The binder covered a largely nonpolar patch, rimmed with charged side chains, on a LytTR family transcriptional regulator from a Flavobacteriales bacterium. The patch was formed by a helix and a nearby strand and loop.

Target sequence, possibly one domain of the protein: MHAPALPLLLRSTTGWVFVDLRSILCLRAEDKYARLHRTDGSSLVVLHTLNDLEARIGCNARIGDLLFVRAHRSSIVAIHHACAIHDHQEIEFRNGERISFSRRLWPFLRELAGTIHATPSALHTA

Starting binder, a 76-residue minibinder: MSFKALLVRAFQKLATASLEEVEAYVEEFAEELKDQSPENRRRFLRAVREVGRMEGPDSVWAKFAEILGRKLEELQ

A model of the two together, with the target as the first chain:
Amino acid sequence: MHAPALPLLLRSTTGWVFVDLRSILCLRAEDKYARLHRTDGSSLVVLHTLNDLEARIGCNARIGDLLFVRAHRSSIVAIHHACAIHDHQEIEFRNGERISFSRRLWPFLRELAGTIHATPSALHTA
Amino acid sequence: MSFKALLVRAFQKLATASLEEVEAYVEEFAEELKDQSPENRRRFLRAVREVGRMEGPDSVWAKFAEILGRKLEELQ
Repeated sequence: MHAPALPLLLRSTTGWVFVDLRSILCLRAEDKYARLHRTDGSSLVVLHTLNDLEARIGCNARIGDLLFVRAHRSSIVAIHHACAIHDHQEIEFRNGERISFSRRLWPFLRELAGTIHATPSALHTA
Repeated sequence: MSFKALLVRAFQKLATASLEEVEAYVEEFAEELKDQSPENRRRFLRAVREVGRMEGPDSVWAKFAEILGRKLEELQ
């Protein structure tokens, strides 16, 4: 069963692009704009600031389990694509990338992990 | 709103909040937390308290946690 399409209409260097929020791995600052990285490994420059993208994503990411966080001044990450959260303040994604996060985010990520992984190992949280 | 979404939203808002905004944010999140389990309310408060300890007693995080904690006690 497919979740509904969640198109985000963004201005690229060559035109307007509809982007499925579920396909976004991360957004990284690039000069005065941002580079959008997709889960399939593609990327594109979008003519939007991270502040603008954060607001646009926040308005559209309330559907399903989409969890975007401004992990750094220079990055927004899709935590729902994370596959590990390491003690050295890194989030690891399925493609093997690791993205550092601020220490202030760690207490929130710890609680997110407790709600995301309701397995027998989650019963050992204390 | 889901508990996971509340955690992410709280982090995003508090990371850029001024002290003048703290009481308004407490009201916002206390209202949202009414629909959450007591365990999830404790988890939420724990996360903010931990950052408050990192950032100091005069930080937005510490003040938010203090006021929210009192508000949540009123909710039982």

Helix 1 of the binder lay across target Leu67, Val69, Phe108 and Leu112, while helix 3 followed the target from Arg103 to Glu111. All structures and outcomes here came from computation, and no affinity was measured. Each round made one or more swaps in the parent, the best design up to that point, and was judged against it.

## Round 1: p.Ala10His

With p.Ala10His, computed binding went down sharply. Binder Ala10, in helix 1, had only grazed target Phe108. The variant had no reliable pose from which to read new contacts, but a bulky, polar ring may have crowded this spot.

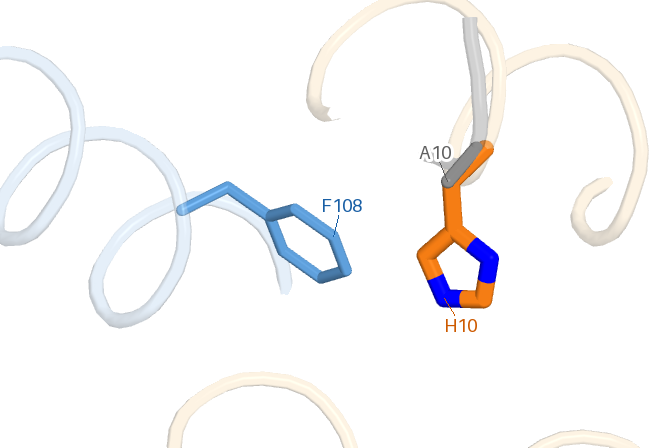
The p.Ala10His variant is overlaid on the parent's pose near target Phe108, with the old side chain gray, the new one orange and target residues blue. Here and below, any dashes link polar atoms that lie close in one sampled model; the text goes by what most predictions agree on, which may be fewer bonds.

## Round 2: p.Lys4Arg/p.Ala47Tyr

The pair p.Lys4Arg/p.Ala47Tyr made the modelled interaction much weaker. Binder Lys4 had rested on target Leu67, Leu112, Thr115 and Ile116, and binder Ala47, in helix 3, on target Pro107 and Phe108. Tyrosine needs far more room than alanine, but without a dependable pose neither swap could be singled out.

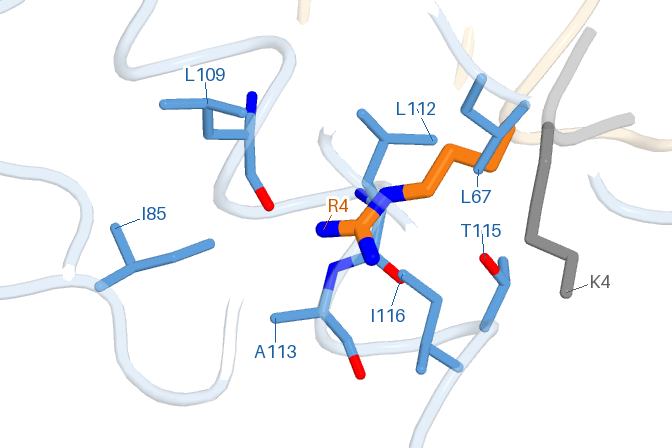
The p.Lys4Arg swap is superimposed on the parent's pose near target Leu67, Leu112, Thr115 and Ile116.

## Round 3: p.Leu7Glu

After p.Leu7Glu, computed binding fell steeply. Binder Leu7, in helix 1, had nestled against target Phe108, Glu111 and Leu112. The new complex was uncertain, though a carboxylate would probably suit neither the nonpolar neighbors nor the nearby acid.

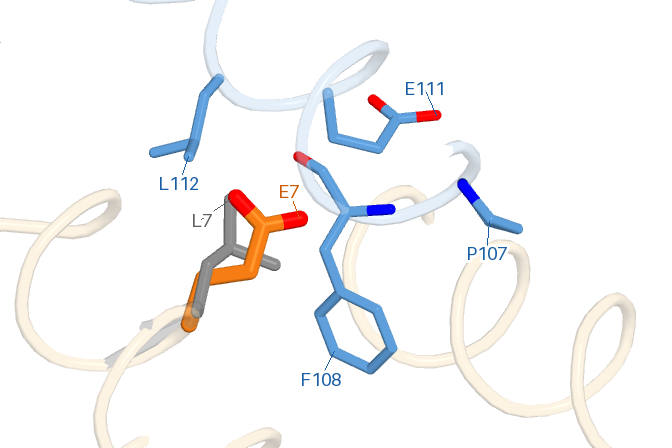
The p.Leu7Glu swap is placed on the parent's pose beside target Phe108, Glu111 and Leu112.

## Round 4: p.Leu7Phe

The modelled interaction became far weaker with p.Leu7Phe, and no trustworthy pose emerged. Phenylalanine kept binder position 7 nonpolar, so hydrophobicity alone seemed insufficient. A flat, rigid ring may not fit against target Phe108 and Leu112 as branched leucine did.

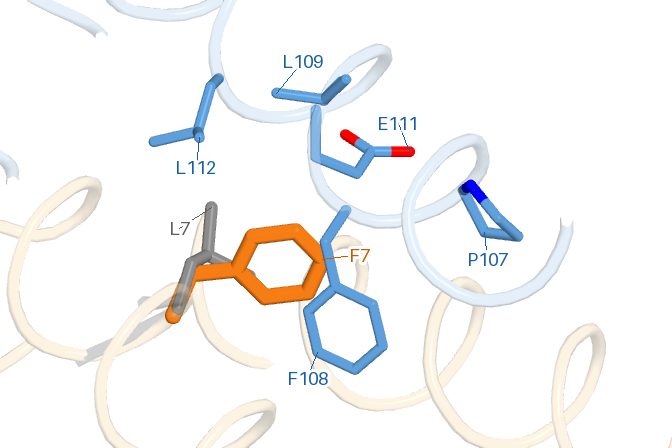
The p.Leu7Phe swap is overlaid on the parent's pose among target Phe108, Glu111 and Leu112.

## Round 5: p.Leu7Ser

The swap p.Leu7Ser sent computed binding far down, leaving the binder's placement unresolved. Small, polar serine probably could not replace leucine's packing on target Phe108 and Leu112. Together, the swaps at this position suggested a need for both nonpolar character and a particular shape.

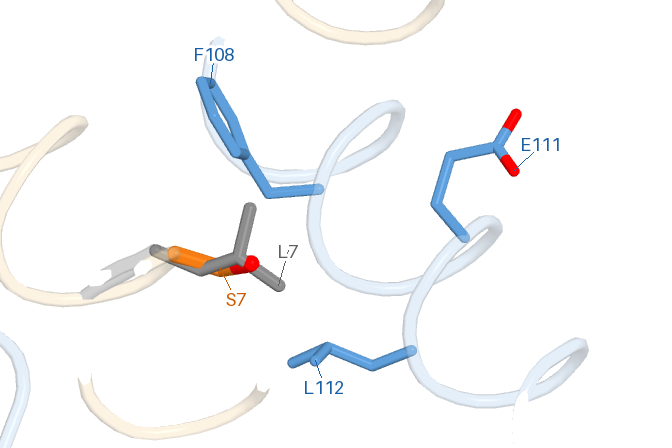
The p.Leu7Ser swap appears with target Phe108, Glu111 and Leu112.

## Round 6: p.Leu7His/p.Trp61Met

Combining p.Leu7His/p.Trp61Met greatly weakened the modelled interaction. Besides Leu7, the binder lost Trp61, whose broad ring had reached from helix 4 to target Arg104 and Phe108. Either swap could have disturbed the packing around that phenylalanine, and no firm pose was available to distinguish them.

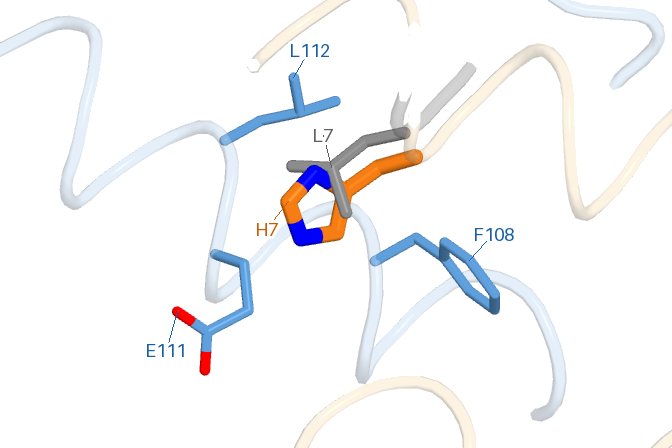
The p.Leu7His swap is superimposed on the parent's pose near target Phe108, Glu111 and Leu112.

## Round 7: p.Phe3Val/p.Leu7Ala

For p.Phe3Val/p.Leu7Ala, computed binding dropped a long way. Binder Phe3 had leaned on target Thr115, one helical turn from binder Leu7. Shrinking both presumably removed useful nonpolar surface, although the pose was unreliable and their separate effects unknown.

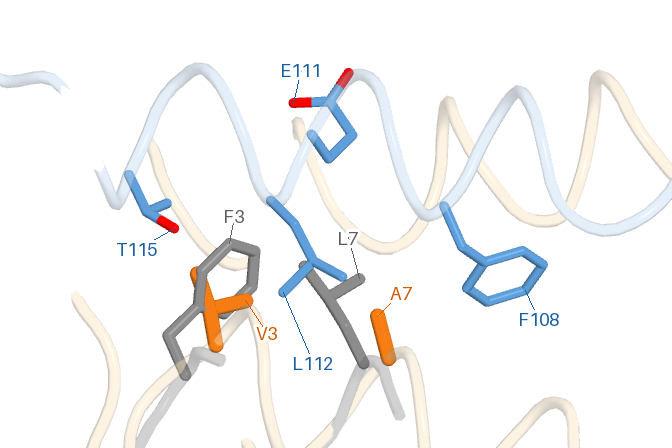
The p.Phe3Val/p.Leu7Ala swaps are set on the parent's pose by target Phe108, Glu111, Leu112 and Thr115.

## Round 8: p.Arg46Tyr/p.Val51Trp

A much weaker modelled interaction followed p.Arg46Tyr/p.Val51Trp. In helix 3, binder Arg46 had formed a salt bridge with target Glu111, and binder Val51 had fitted against target Arg104, Pro107 and Phe108. The variant could not be placed with confidence; the lost charge, the added bulk or both may explain why.

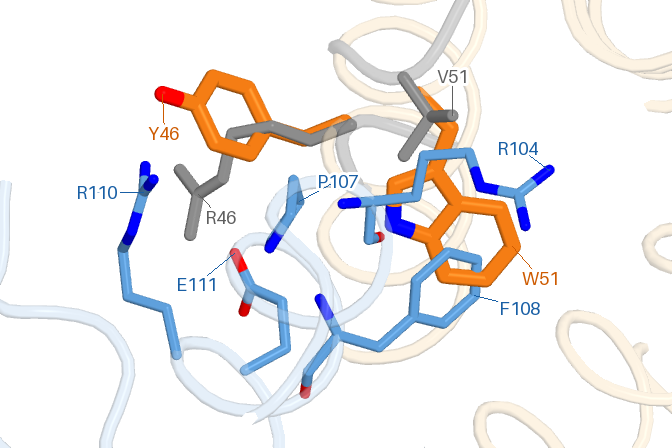
The p.Arg46Tyr/p.Val51Trp swaps are overlaid on the parent's pose along target Arg104, Pro107, Phe108 and Glu111.

## Round 9: p.Ala5Met/p.Pro38Arg

With p.Ala5Met/p.Pro38Arg, computed binding went up, and this design became the parent. Binder Ala5 had scarcely reached target Leu67, whereas the longer, flexible methionine packed against it. Binder position 38, in helix 3, had no consistent target contact before or after. The added packing was a plausible cause, but an indirect contribution from the arginine remained possible.

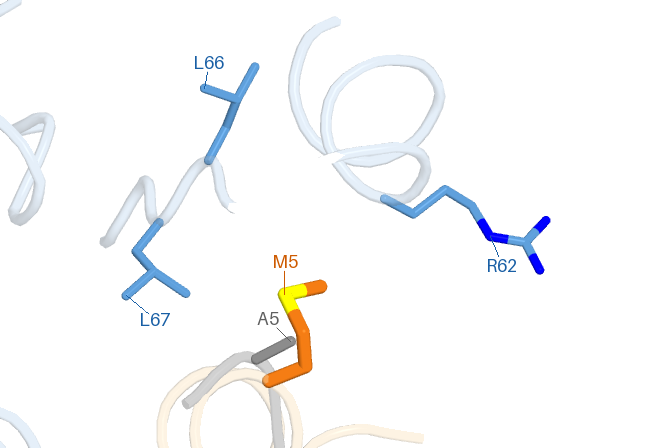
The p.Ala5Met swap is shown beside target Arg62, Leu66 and Leu67.

## Round 10: p.Phe11Tyr

The modelled interaction grew stronger with p.Phe11Tyr, which was carried forward. Like phenylalanine, binder Tyr11 lay against target Val69, Arg104, Leu105 and Phe108. Elsewhere, binder Glu55 gained a salt bridge to target Arg103. Keeping the ring preserved the packing, but the contacts revealed no direct role for the added hydroxyl.

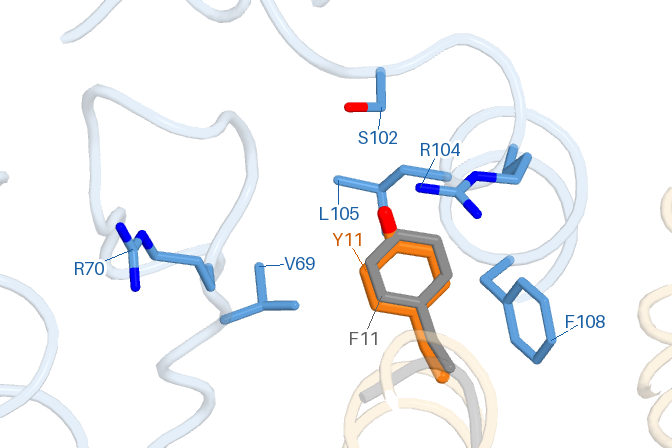
The p.Phe11Tyr swap sits among target Val69, Arg104, Leu105 and Phe108.

## Round 11: p.Met54Tyr

Computed binding went down heavily with p.Met54Tyr. Binder Met54, in helix 3, had lain over target Arg103 and Pro107. A stiff ring may follow that surface less well than a flexible chain, though no credible pose was there to confirm it.

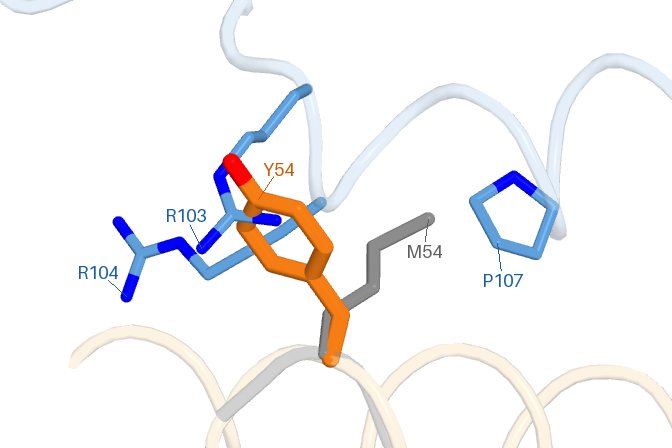
The p.Met54Tyr swap is superimposed on the parent's pose near target Arg103, Arg104 and Pro107.

## Round 12: p.Arg43His

Introducing p.Arg43His left the modelled interaction far weaker and the pose in doubt. Binder Arg43, in helix 3, had packed against target Glu111, formed a salt bridge with it and hydrogen-bonded to its backbone. Histidine, shorter and mostly uncharged, probably could not do the same.

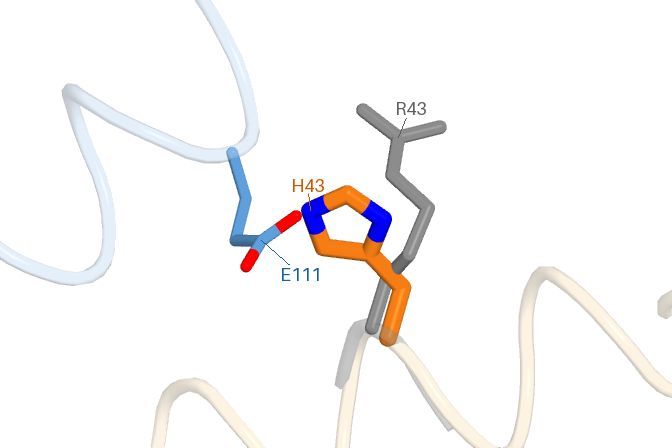
The p.Arg43His swap is placed on the parent's pose opposite target Glu111.

## Round 13: p.Lys4Ala

With p.Lys4Ala, computed binding stayed about level, and the parent was retained. Binder Lys4 had touched target Leu67 and Leu112, while alanine reached only Leu67. Binder Gln12 also lost a hydrogen bond to target Glu54. Neither lost contact appeared essential.

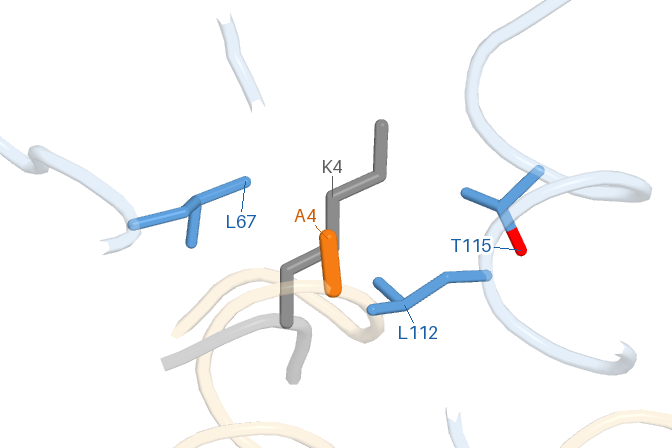
The p.Lys4Ala swap appears near target Leu67, Leu112 and Thr115.

## Round 14: p.Ala47Phe

The swap p.Ala47Phe weakened the modelled interaction severely, with no dependable pose. The methyl group of binder Ala47 had sat against target Pro107 and Phe108, probably leaving little room for a ring. Such crowding would also fit the tyrosine variant in round 2.

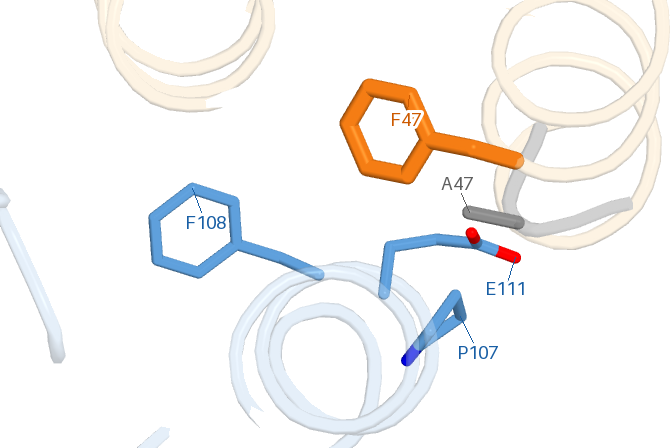
The p.Ala47Phe swap is drawn with target Pro107, Phe108 and Glu111.

## Round 15: p.Leu7Phe/p.Ala47Arg

Under p.Leu7Phe/p.Ala47Arg, computed binding went far down. Both binder positions had contacted target Phe108, and the new arrangement was uncertain. Because p.Leu7Phe alone had already caused a large predicted loss, this round said little about the arginine.

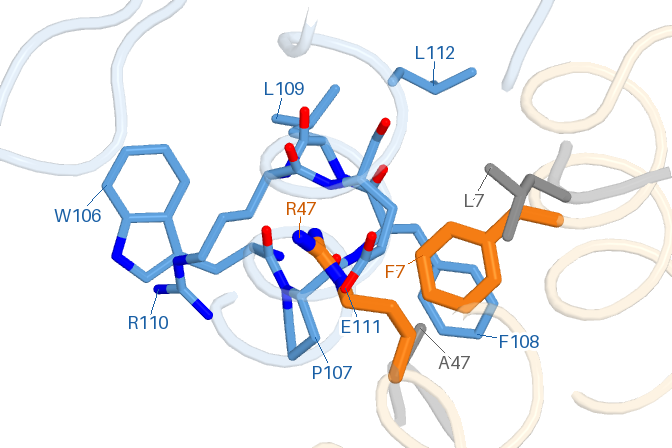
The p.Leu7Phe/p.Ala47Arg swaps are overlaid on the parent's pose around target Pro107, Phe108, Glu111 and Leu112.

## Round 16: p.Ala15Val/p.Val51Arg

The modelled interaction got much weaker after p.Ala15Val/p.Val51Arg. Binder Ala15, in helix 1, had just brushed target Arg104, against which binder Val51 packed. Arginine at position 51 could bring both crowding and charge repulsion, but the pose was unresolved and the new valine may also have mattered.

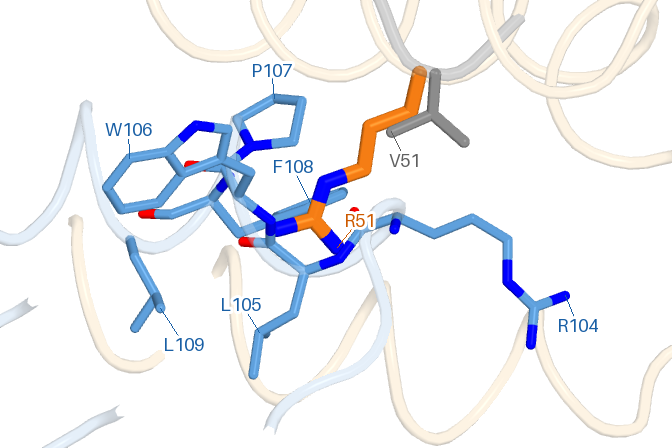
The p.Val51Arg swap is set on the parent's pose by target Arg104, Pro107 and Phe108.

## Round 17: p.Met5Asp/p.Val51Met

The pair p.Met5Asp/p.Val51Met brought a large fall in computed binding and no reliable pose. Aspartate put a charge where binder Met5 had packed on target Leu67, while methionine replaced the compact binder Val51 beside target Pro107 and Phe108. Either could have spoiled the fit.

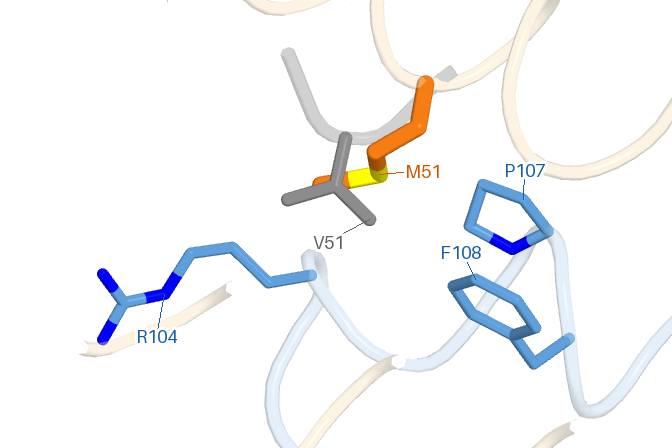
The p.Val51Met swap is shown with target Arg104, Pro107 and Phe108.

## Round 18: p.Met5Lys/p.Tyr11Glu

With p.Met5Lys/p.Tyr11Glu, the modelled interaction became far weaker. Charged side chains replaced binder Met5, next to target Leu67, and the binder ring that had covered target Val69, Leu105 and Phe108. Lost nonpolar packing was a likely cause, but the doubtful pose could not apportion it.

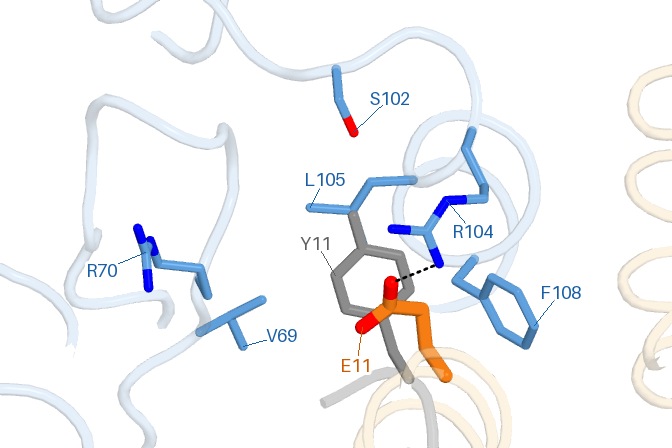
The p.Tyr11Glu swap appears among target Val69, Arg104, Leu105 and Phe108.

## Round 19: p.Arg9Glu/p.Thr16Lys

Computed binding went up with p.Arg9Glu/p.Thr16Lys, and both helix 1 swaps were kept. Binder Arg9 had sat near the like charge of target Arg62, with which glutamate now formed a salt bridge. Binder Thr16 had lacked a steady contact, whereas lysine paired with target Glu54. Both plausibly helped, though neither was tested alone.

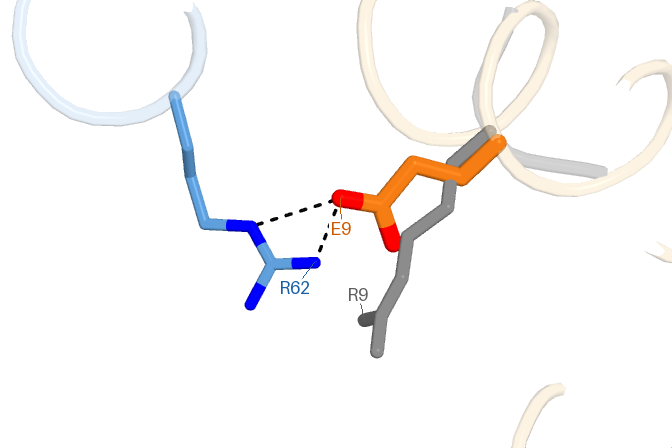
The p.Arg9Glu swap faces target Arg62.

## What the predictions favored

The best design came from round 19 and carried p.Ala5Met/p.Arg9Glu/p.Phe11Tyr/p.Thr16Lys/p.Pro38Arg. Its interface was predicted with confidence, and its computed binding was far above that of the starting binder.

Final binder: MSFKMLLVEAYQKLAKASLEEVEAYVEEFAEELKDQSRENRRRFLRAVREVGRMEGPDSVWAKFAEILGRKLEELQ

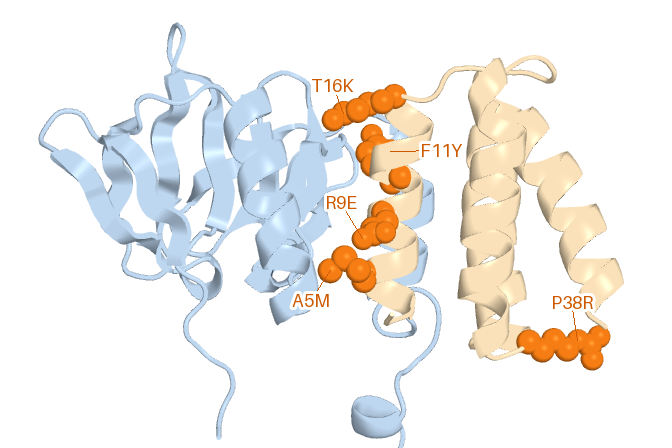
The final complex shows the target in pale blue and the binder in pale orange, with side chains that differ from the start as orange spheres.

The predictions favored a closely fitted nonpolar center around target Phe108. On the binder, that meant leucine at 7, an aromatic ring at 11 (tyrosine over phenylalanine), small alanines at 10 and 47, and flexible methionine at 54. Binder Val51 and Trp61 also packed there, and Met5 extended the contact to target Leu67, although these positions were changed only alongside others.

At the rim, the predictions favored complementary charges: binder Arg43 and Arg46 facing target Glu111, binder Glu9 facing target Arg62, and binder Lys16 facing target Glu54. Of these, only Arg43 was tested alone. Binder position 4 tolerated alanine. The changes to avoid, by these predictions, were rings at binder positions 10, 47 and 54, loss of the arginine at 43, and any of the tested replacements for Leu7.